The target is the putative RNA binding protein YcfA (HicA-like mRNA interferase family) from an unclassified Kribbella.

Target sequence: MICRLCCLVTRLTLVKAREVIRAIQRAGGTQTRQVGSHRRFRVDYTRPDGSPGIVFTTVPDHGGDIPIGTLASIEKALEPALGKGWLRG

Starting antibody Fv, numbered sequentially along each chain: VH: EVQLLESGPELVRLGASVKVSCKASGYFFTDYALYWVKQSHGKSLEWIGYIISYSGKASYNQKFKGKATLTVDKSSSTAFMHLNSLTSEDSAVYYCARFDKDSPTGEVEAYWGQGTSVTVSS VL: DIVMTQAAPSVPVTPGESVSISCRSSKSLLNKNGKNALYWFLQRPGQSPQLLIYRASNRASGVPDRFSGSGSGTAFTLRISKVEAEDVGVYYCMQHLEPPPTFGGGTKLDVK

Predicted structure:
Amino acid sequence: MICRLCCLVTRLTLVKAREVIRAIQRAGGTQTRQVGSHRRFRVDYTRPDGSPGIVFTTVPDHGGDIPIGTLASIEKALEPALGKGWLRG
Amino acid sequence: EVQLLESGPELVRLGASVKVSCKASGYFFTDYALYWVKQSHGKSLEWIGYIISYSGKASYNQKFKGKATLTVDKSSSTAFMHLNSLTSEDSAVYYCARFDKDSPTGEVEAYWGQGTSVTVSS
Amino acid sequence: DIVMTQAAPSVPVTPGESVSISCRSSKSLLNKNGKNALYWFLQRPGQSPQLLIYRASNRASGVPDRFSGSGSGTAFTLRISKVEAEDVGVYYCMQHLEPPPTFGGGTKLDVK
């Protein structure tokens, strides 16, 4: 438990915006717009009922590490398209 | 406020083609998909398909593959439905619609155009 | 395709009375999340359809509380208490469990 928590915290504190953006893009996300340092991404998917699913997230790209809470929010926002744990495992 | 404004009534001849437009306003056009629905006189509603406004990728009800073609023009926030090889069975009112199932609150919303009457004459 | 059946093509009603409209599906509409993928729409004369009820029992935004939905699986009911003149139109159920989504044949609320 302690070791796993330390590993997760260490990984999160080392994560830069560029790494998160790259992960979103490899998973099929595209940037739609940017307001200041905030980049908005979309991921399109097909729901089980055959309808179009579209989810969005915003990544703050101002040169620093992404806070743990923001990283969790990004992961949660894209879960419908990418699955649980798609970003952090 | 979200509005979908469709083109006006069409009277077209058997075997011809028609293009119905749906101009969107009141929201970011590229953030949503748009659906098309057919309602023949005295009959229920039939789902034709949808188009993802951002990518232009469409998905069709099998019944309408080869009959309908969906496109978008992002610069004018307008979706289009093209119907080819018209027969009397294509005479109907056609709606565009935005059907939102991704609300964070779990709410579902639907917005409809006013409908476009297409009449196929011999 | 899932067949949606509304057995009554019309239902007569006097303003102020209550009415129920039935809808059946050829397959259970309960999805893997325990939600019924059943929707109700109203089409007033000369107007576009309007969403009334989503997921069998939830009122859409702006829909009066005299409209209520119930049922699960293959059998669903729309209830309208204290019918008003503006409630005149055709009521459609629709499934969106699997493609293609399909509508019932409609039930006309015939105000006497």

All structures and binding effects described here are predicted by computation, and none has been measured in a laboratory.

Trial 1 combines VH F28D, VH K101G and VL H96T, and is predicted to be very harmful. In the starting design, VH Phe28 rests against target Arg33, while VH Lys101 forms a salt bridge with target Asp49 and VL His96 packs against that same acidic loop residue. The variant has no reliable pose. Glycine cannot replace the lysine's charge, a plausible cost, but the three edits cannot be judged separately. The starting design remains the running best.

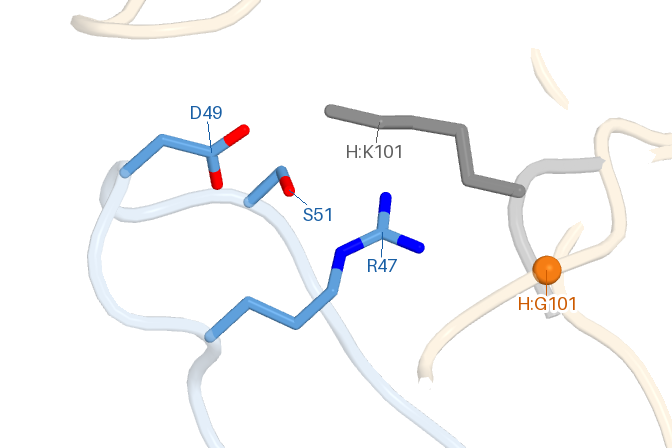
VH K101G beside target Arg47, Asp49 and Ser51, with the old side chain in gray, the new one in orange and target residues in blue. Here and below, any dashes link polar atoms that lie close in one sampled model; the text follows the consensus of the predictions, so the two can differ.

Trial 2 pairs VH Y54F with VL P101Q and is computed to be favorable. Without the tyrosine hydroxyl, the CDR-H2 ring keeps its packing on target Thr32 and Arg42 and also reaches target Thr30. In CDR-L3, Gln101 hydrogen bonds to the backbone of target Asp49, where proline made no lasting contact. VL His96 also shifts from packing on Asp49 to hydrogen bonding with it. Either edit could account for the gain, and both enter the running best.

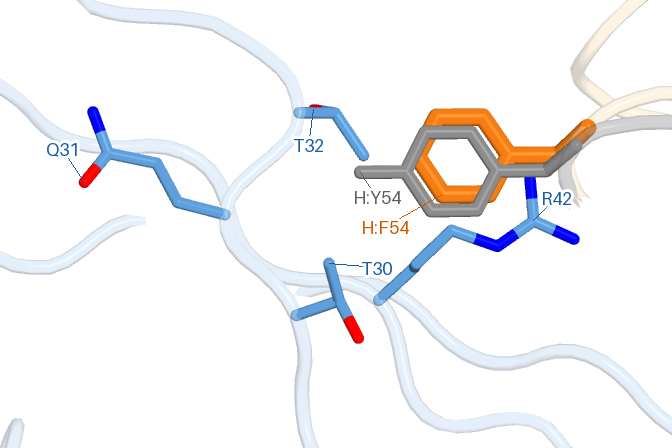
VH Y54F with target Thr30, Gln31, Thr32 and Arg42.

Trial 3, VH D31L with VL P99A, is far less likely to bind, by the model. In the running best, VH Asp31 pairs with target Arg40 and lies against target Phe56, and VL Pro99 touches target Gly50. The model cannot place the variant with confidence. Leucine might suit the phenylalanine, but it offers the arginine no countercharge, which may explain part of the loss.

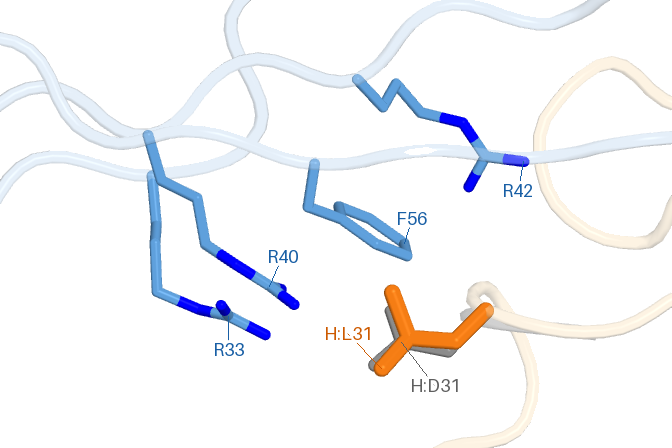
VH D31L, overlaid on the earlier pose, with target Arg33, Arg40, Arg42 and Phe56.

In trial 4, VH D31T and VH Y50D are computed to be strongly unfavorable. Threonine is polar but cannot reproduce the salt bridge of Asp31. VH Tyr50 hydrogen bonds to the backbone of target Gly50 and packs on target Pro52, and a short, charged aspartate is a poor substitute in either role. No dependable pose emerges to show which loss matters more.

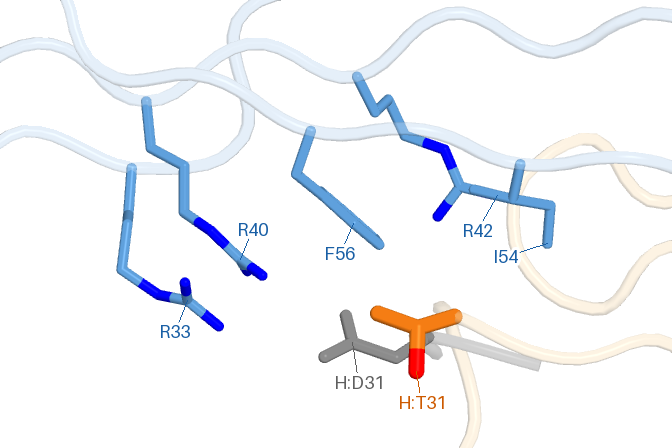
VH D31T, overlaid on the earlier pose, with target Arg33, Arg40, Arg42, Ile54 and Phe56.

Trial 5 makes VH T30E, Y35L and Y50D, a set predicted to be very harmful. VH Thr30 hydrogen bonds to target Arg42 through its backbone, something glutamate could also do. VH Tyr35 and Tyr50 both lie against target Pro52, and aromatic faces pack well on proline rings. Removing both is a likely problem, although the variant's pose is too uncertain to confirm it.

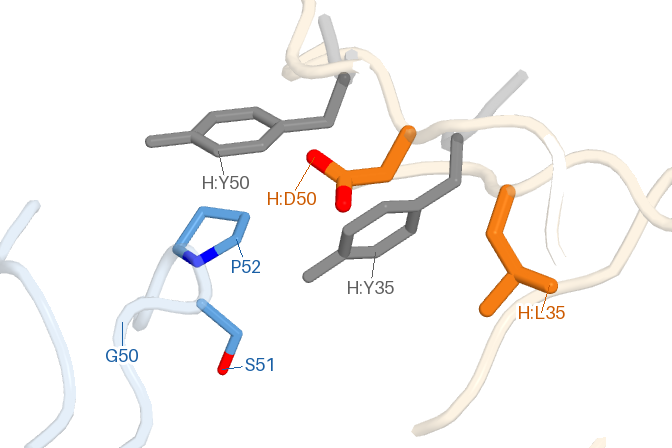
VH Y50D and Y35L with target Gly50, Ser51 and Pro52.

Trial 6 introduces VH S103D, VH P104R and VL H96S, and the result is much more likely to bind, by the model. Neither old CDR-H3 residue held a stable contact. Now Asp103 forms a salt bridge with target Arg47, hydrogen bonds to target Tyr45 and packs on Arg47 and target Pro80, which Arg104 also touches. VL Ser96 preserves the hydrogen bond to target Asp49.

Nearby, VH Asp102 gives up its salt bridge to Arg47 and its hydrogen bond to the backbone of target Ile54, while VH Lys101 gains a backbone hydrogen bond to Arg47. The benefit seems to come from a rearranged loop that now reaches the target's helical surface. All three edits are carried forward.

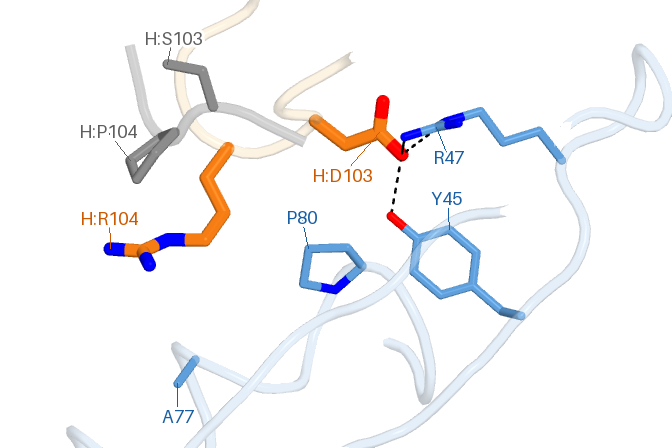
VH S103D and P104R with target Tyr45, Arg47, Ala77 and Pro80, the old binder overlaid on the new pose.

Trial 7 applies VH T30W, D31W and K101E, which together are computed to be highly unfavorable. In the running best, Asp31 pairs with target Arg33 and Arg40, and Lys101 pairs with target Asp49. The edits erase the first charge, reverse the second and add bulk where Thr30 meets target Arg42. No credible pose remains, consistent with a need for matching charges.

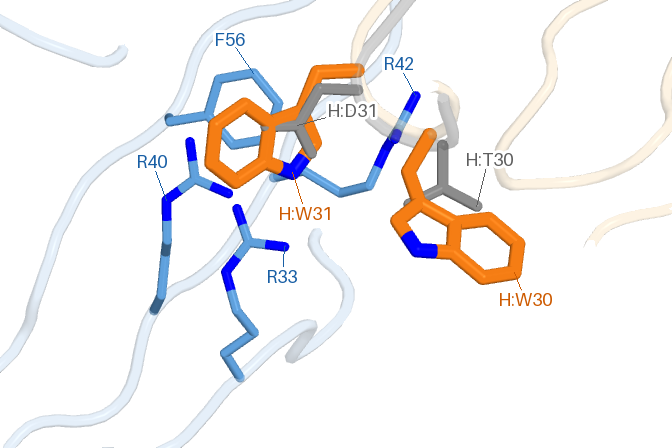
VH D31W and T30W, overlaid on the earlier pose, with target Arg33, Arg40, Arg42 and Phe56.

For trial 8, the edits are VH Y32H, S53T and K101R, and they are predicted to be helpful. Arg101 keeps the lysine's salt bridge to target Asp49 and its packing and backbone hydrogen bond with target Arg47. It adds a hydrogen bond to target Ser51, though it also brings positive charge close to Arg47. VH position 32 only grazes target Ile54 before and after, and VH position 53 makes no steady contact. Arginine's broader hydrogen-bonding group is thus the most visible explanation, but it is not tested alone. All three edits join the running best.

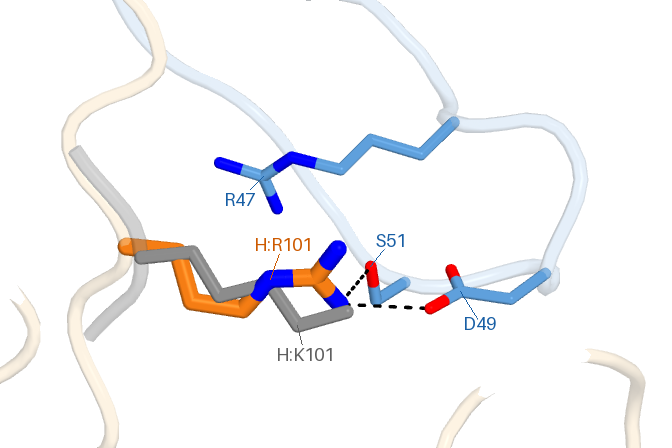
VH K101R with target Arg47, Asp49 and Ser51.

Trial 9, with VH F28Y, Y35W and F54Q, is predicted to be harmless but no improvement. Tyr28 packs on target Arg33 as phenylalanine did, and Trp35 retains target Pro52 while reaching target Ser51. Gln54 keeps target Arg42 but loses target Thr30 and Thr32. Small gains and losses may cancel, and the running best stands.

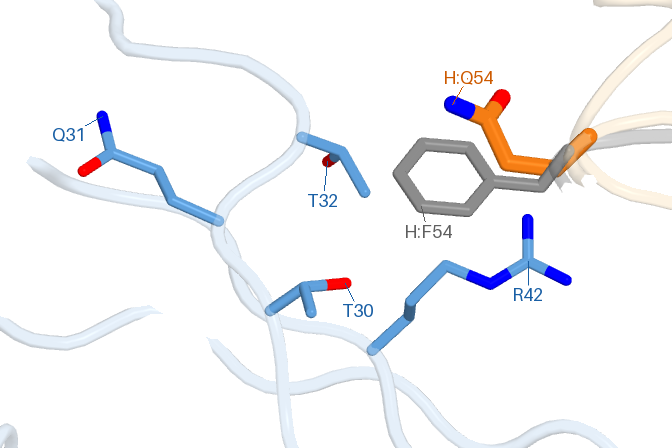
VH F54Q with target Thr30, Gln31, Thr32 and Arg42.

Trial 10 brings VH Y35N, F54N and D103F, and the model makes binding far less likely. The asparagines remove the rings that cover target Pro52 and target Thr30, Thr32 and Arg42. Phenylalanine cannot supply the polar bonds that Asp103 makes to target Tyr45 and Arg47. With no trustworthy pose, the damage cannot be assigned to one site.

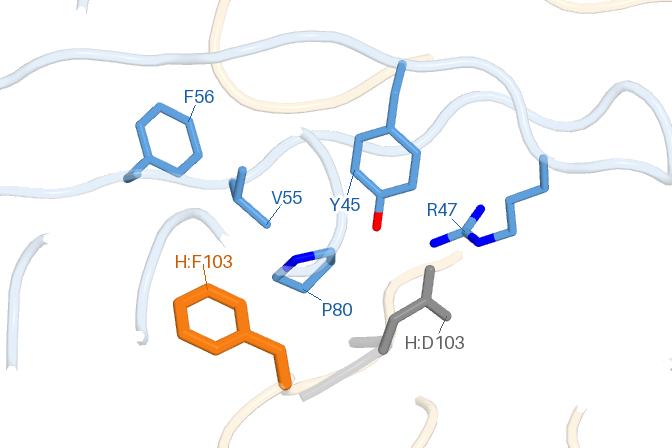
VH D103F, overlaid on the earlier pose, with target Tyr45, Arg47, Val55, Phe56 and Pro80.

The trial 11 edits, VH D31I, VH Y50D and VL S96K, are predicted to be severely harmful, and the pose is again unresolved. Lysine might seem a good partner for target Asp49, but it is much longer than the serine already bonded there. Any benefit could also be hidden by the loss of the Asp31 salt bridges and the Tyr50 ring, so this says little about lysine itself.

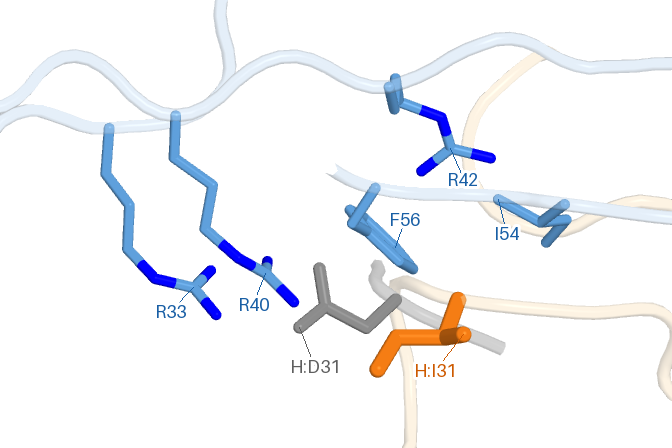
VH D31I, overlaid on the earlier pose, with target Arg33, Arg40, Arg42, Ile54 and Phe56.

Trial 12 combines VH F28D, VH D103A and VL Q101F, and is computed to be very unfavorable. Asp28 gains a salt bridge with target Arg33, but Ala103 keeps only target Pro80, losing target Tyr45 and Arg47. VL Phe101 trades the hydrogen bond to the target Asp49 backbone for packing on Asp49 and Ser51. The losses spread: VH Arg104 leaves target Ala77 and Pro80, and VL Ser96 loses its bond to Asp49. The new ion pair apparently cannot repay the disruption of this network.

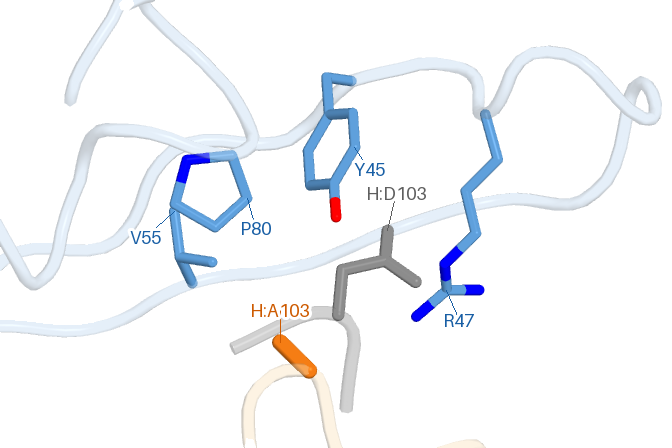
VH D103A with target Tyr45, Arg47, Val55 and Pro80.

With VH Y35D, VH F54D and VL P99I, trial 13 is much less likely to bind, by the model. VH Tyr35 packs on target Pro52, VH Phe54 on target Thr30, Thr32 and Arg42, and VL Pro99 on target Asp49. The variant finds no convincing placement. Even with an arginine nearby, small acids probably replace broad packing surfaces poorly, and losing the proline may reshape CDR-L3.

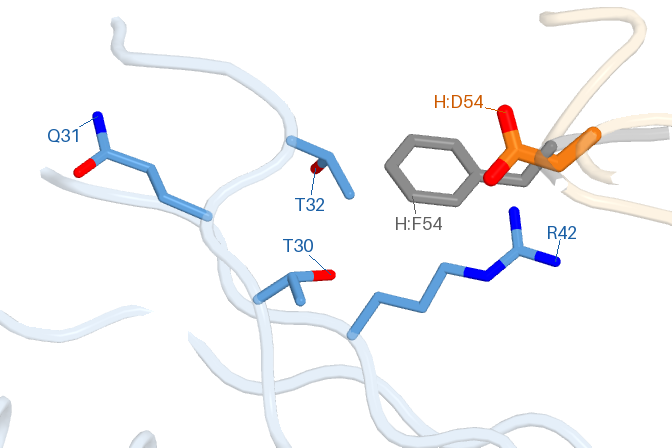
VH F54D with target Thr30, Gln31, Thr32 and Arg42.

Trial 14 makes VH F28W, VH T30E and VL E98K, and is computed to be about neutral. Trp28 still lies on target Arg33, and Glu30 retains the backbone hydrogen bond to target Arg42. VL position 98 only brushes target Asp49 with either charge, so the reversal creates no salt bridge. The edits are not kept, but the tolerance of T30E suggests that the tyrosine replacements were the trouble in trial 5.

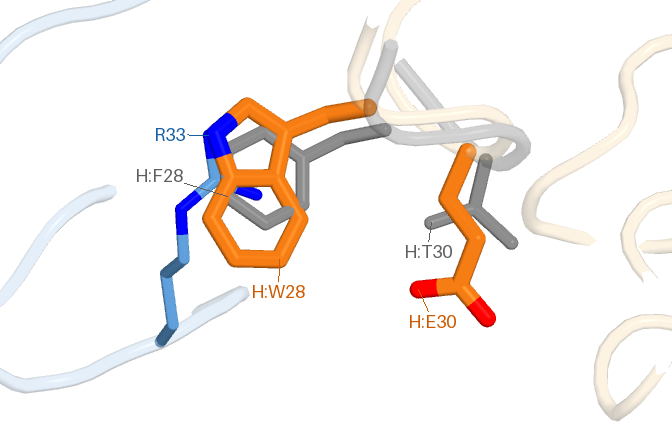
VH F28W and T30E with target Arg33.

In trial 15, VH T30Y, Y50F and F54G are predicted to be harmful. Tyr30 preserves the backbone bond to target Arg42. Phe50 still packs on target Pro52 but lacks the hydroxyl to bond with the backbone of target Gly50. Gly54 loses target Thr30 and Thr32 and scarcely reaches Arg42. Either loss, or both, could explain the decline.

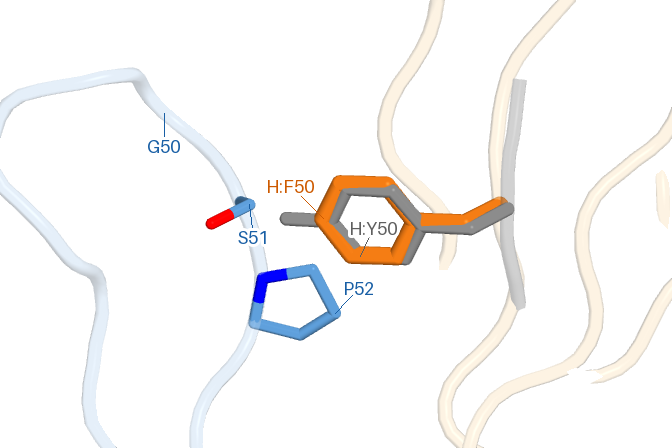
VH Y50F with target Gly50, Ser51 and Pro52.

Trial 16 pairs VH F28I with VL A60Y and is predicted to be harmless, with no real gain. Ile28 makes only slight contact with target Arg33, and VH Asp31 loses its salt bridge to that arginine. VL position 60 has no steady target contact in either form. Arg33 therefore appears to be a secondary partner, and the running best is unchanged.

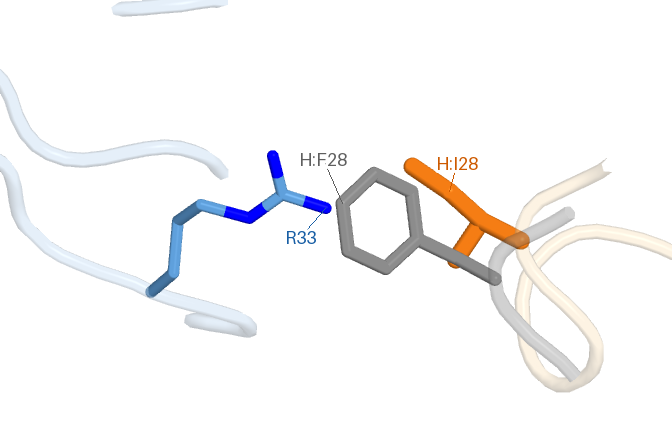
VH F28I with target Arg33.

The overall best is the design from trial 8, which the model finds far more likely to bind than the start, with a confidently predicted interface. It carries VH Y32H, S53T, Y54F, K101R, S103D and P104R, together with VL H96S and P101Q.

Its sequence is: VH: EVQLLESGPELVRLGASVKVSCKASGYFFTDHALYWVKQSHGKSLEWIGYIITFSGKASYNQKFKGKATLTVDKSSSTAFMHLNSLTSEDSAVYYCARFDRDDRTGEVEAYWGQGTSVTVSS VL: DIVMTQAAPSVPVTPGESVSISCRSSKSLLNKNGKNALYWFLQRPGQSPQLLIYRASNRASGVPDRFSGSGSGTAFTLRISKVEAEDVGVYYCMQSLEPPQTFGGGTKLDVK

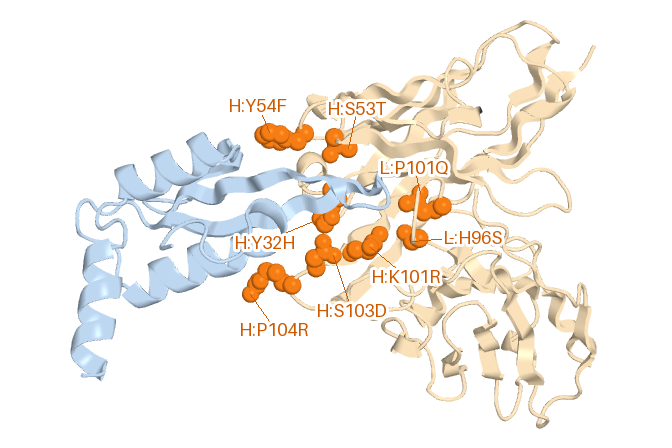
The whole final complex, with the target in pale blue, the binder in pale orange and side chains that differ from the start as orange spheres.

Against this target, the predictions favor charges placed opposite specific partners. VH Asp31 meets target Arg40 and Arg33, VH Asp103 meets target Arg47 and Tyr45, and a basic residue at VH 101, arginine in the best design, meets target Asp49. Hydrogen-bonding side chains at VL 96 and 101 further engage Asp49, while VH Arg104 extends the interface to target Ala77 and Pro80.

They also favor aromatic rings around target Pro52: tyrosine or tryptophan at VH 35, and tyrosine at VH 50, where the hydroxyl reaches the target backbone. VH 54 suits a side chain large enough to pack on target Arg42, such as phenylalanine or glutamine. VH 28 and 30 appear more forgiving. Since every trial combines edits, these preferences are inferences, but the predictions consistently disfavor designs that remove the charge at VH 31, 101 or 103, or put small residues at VH 35, 50 or 54.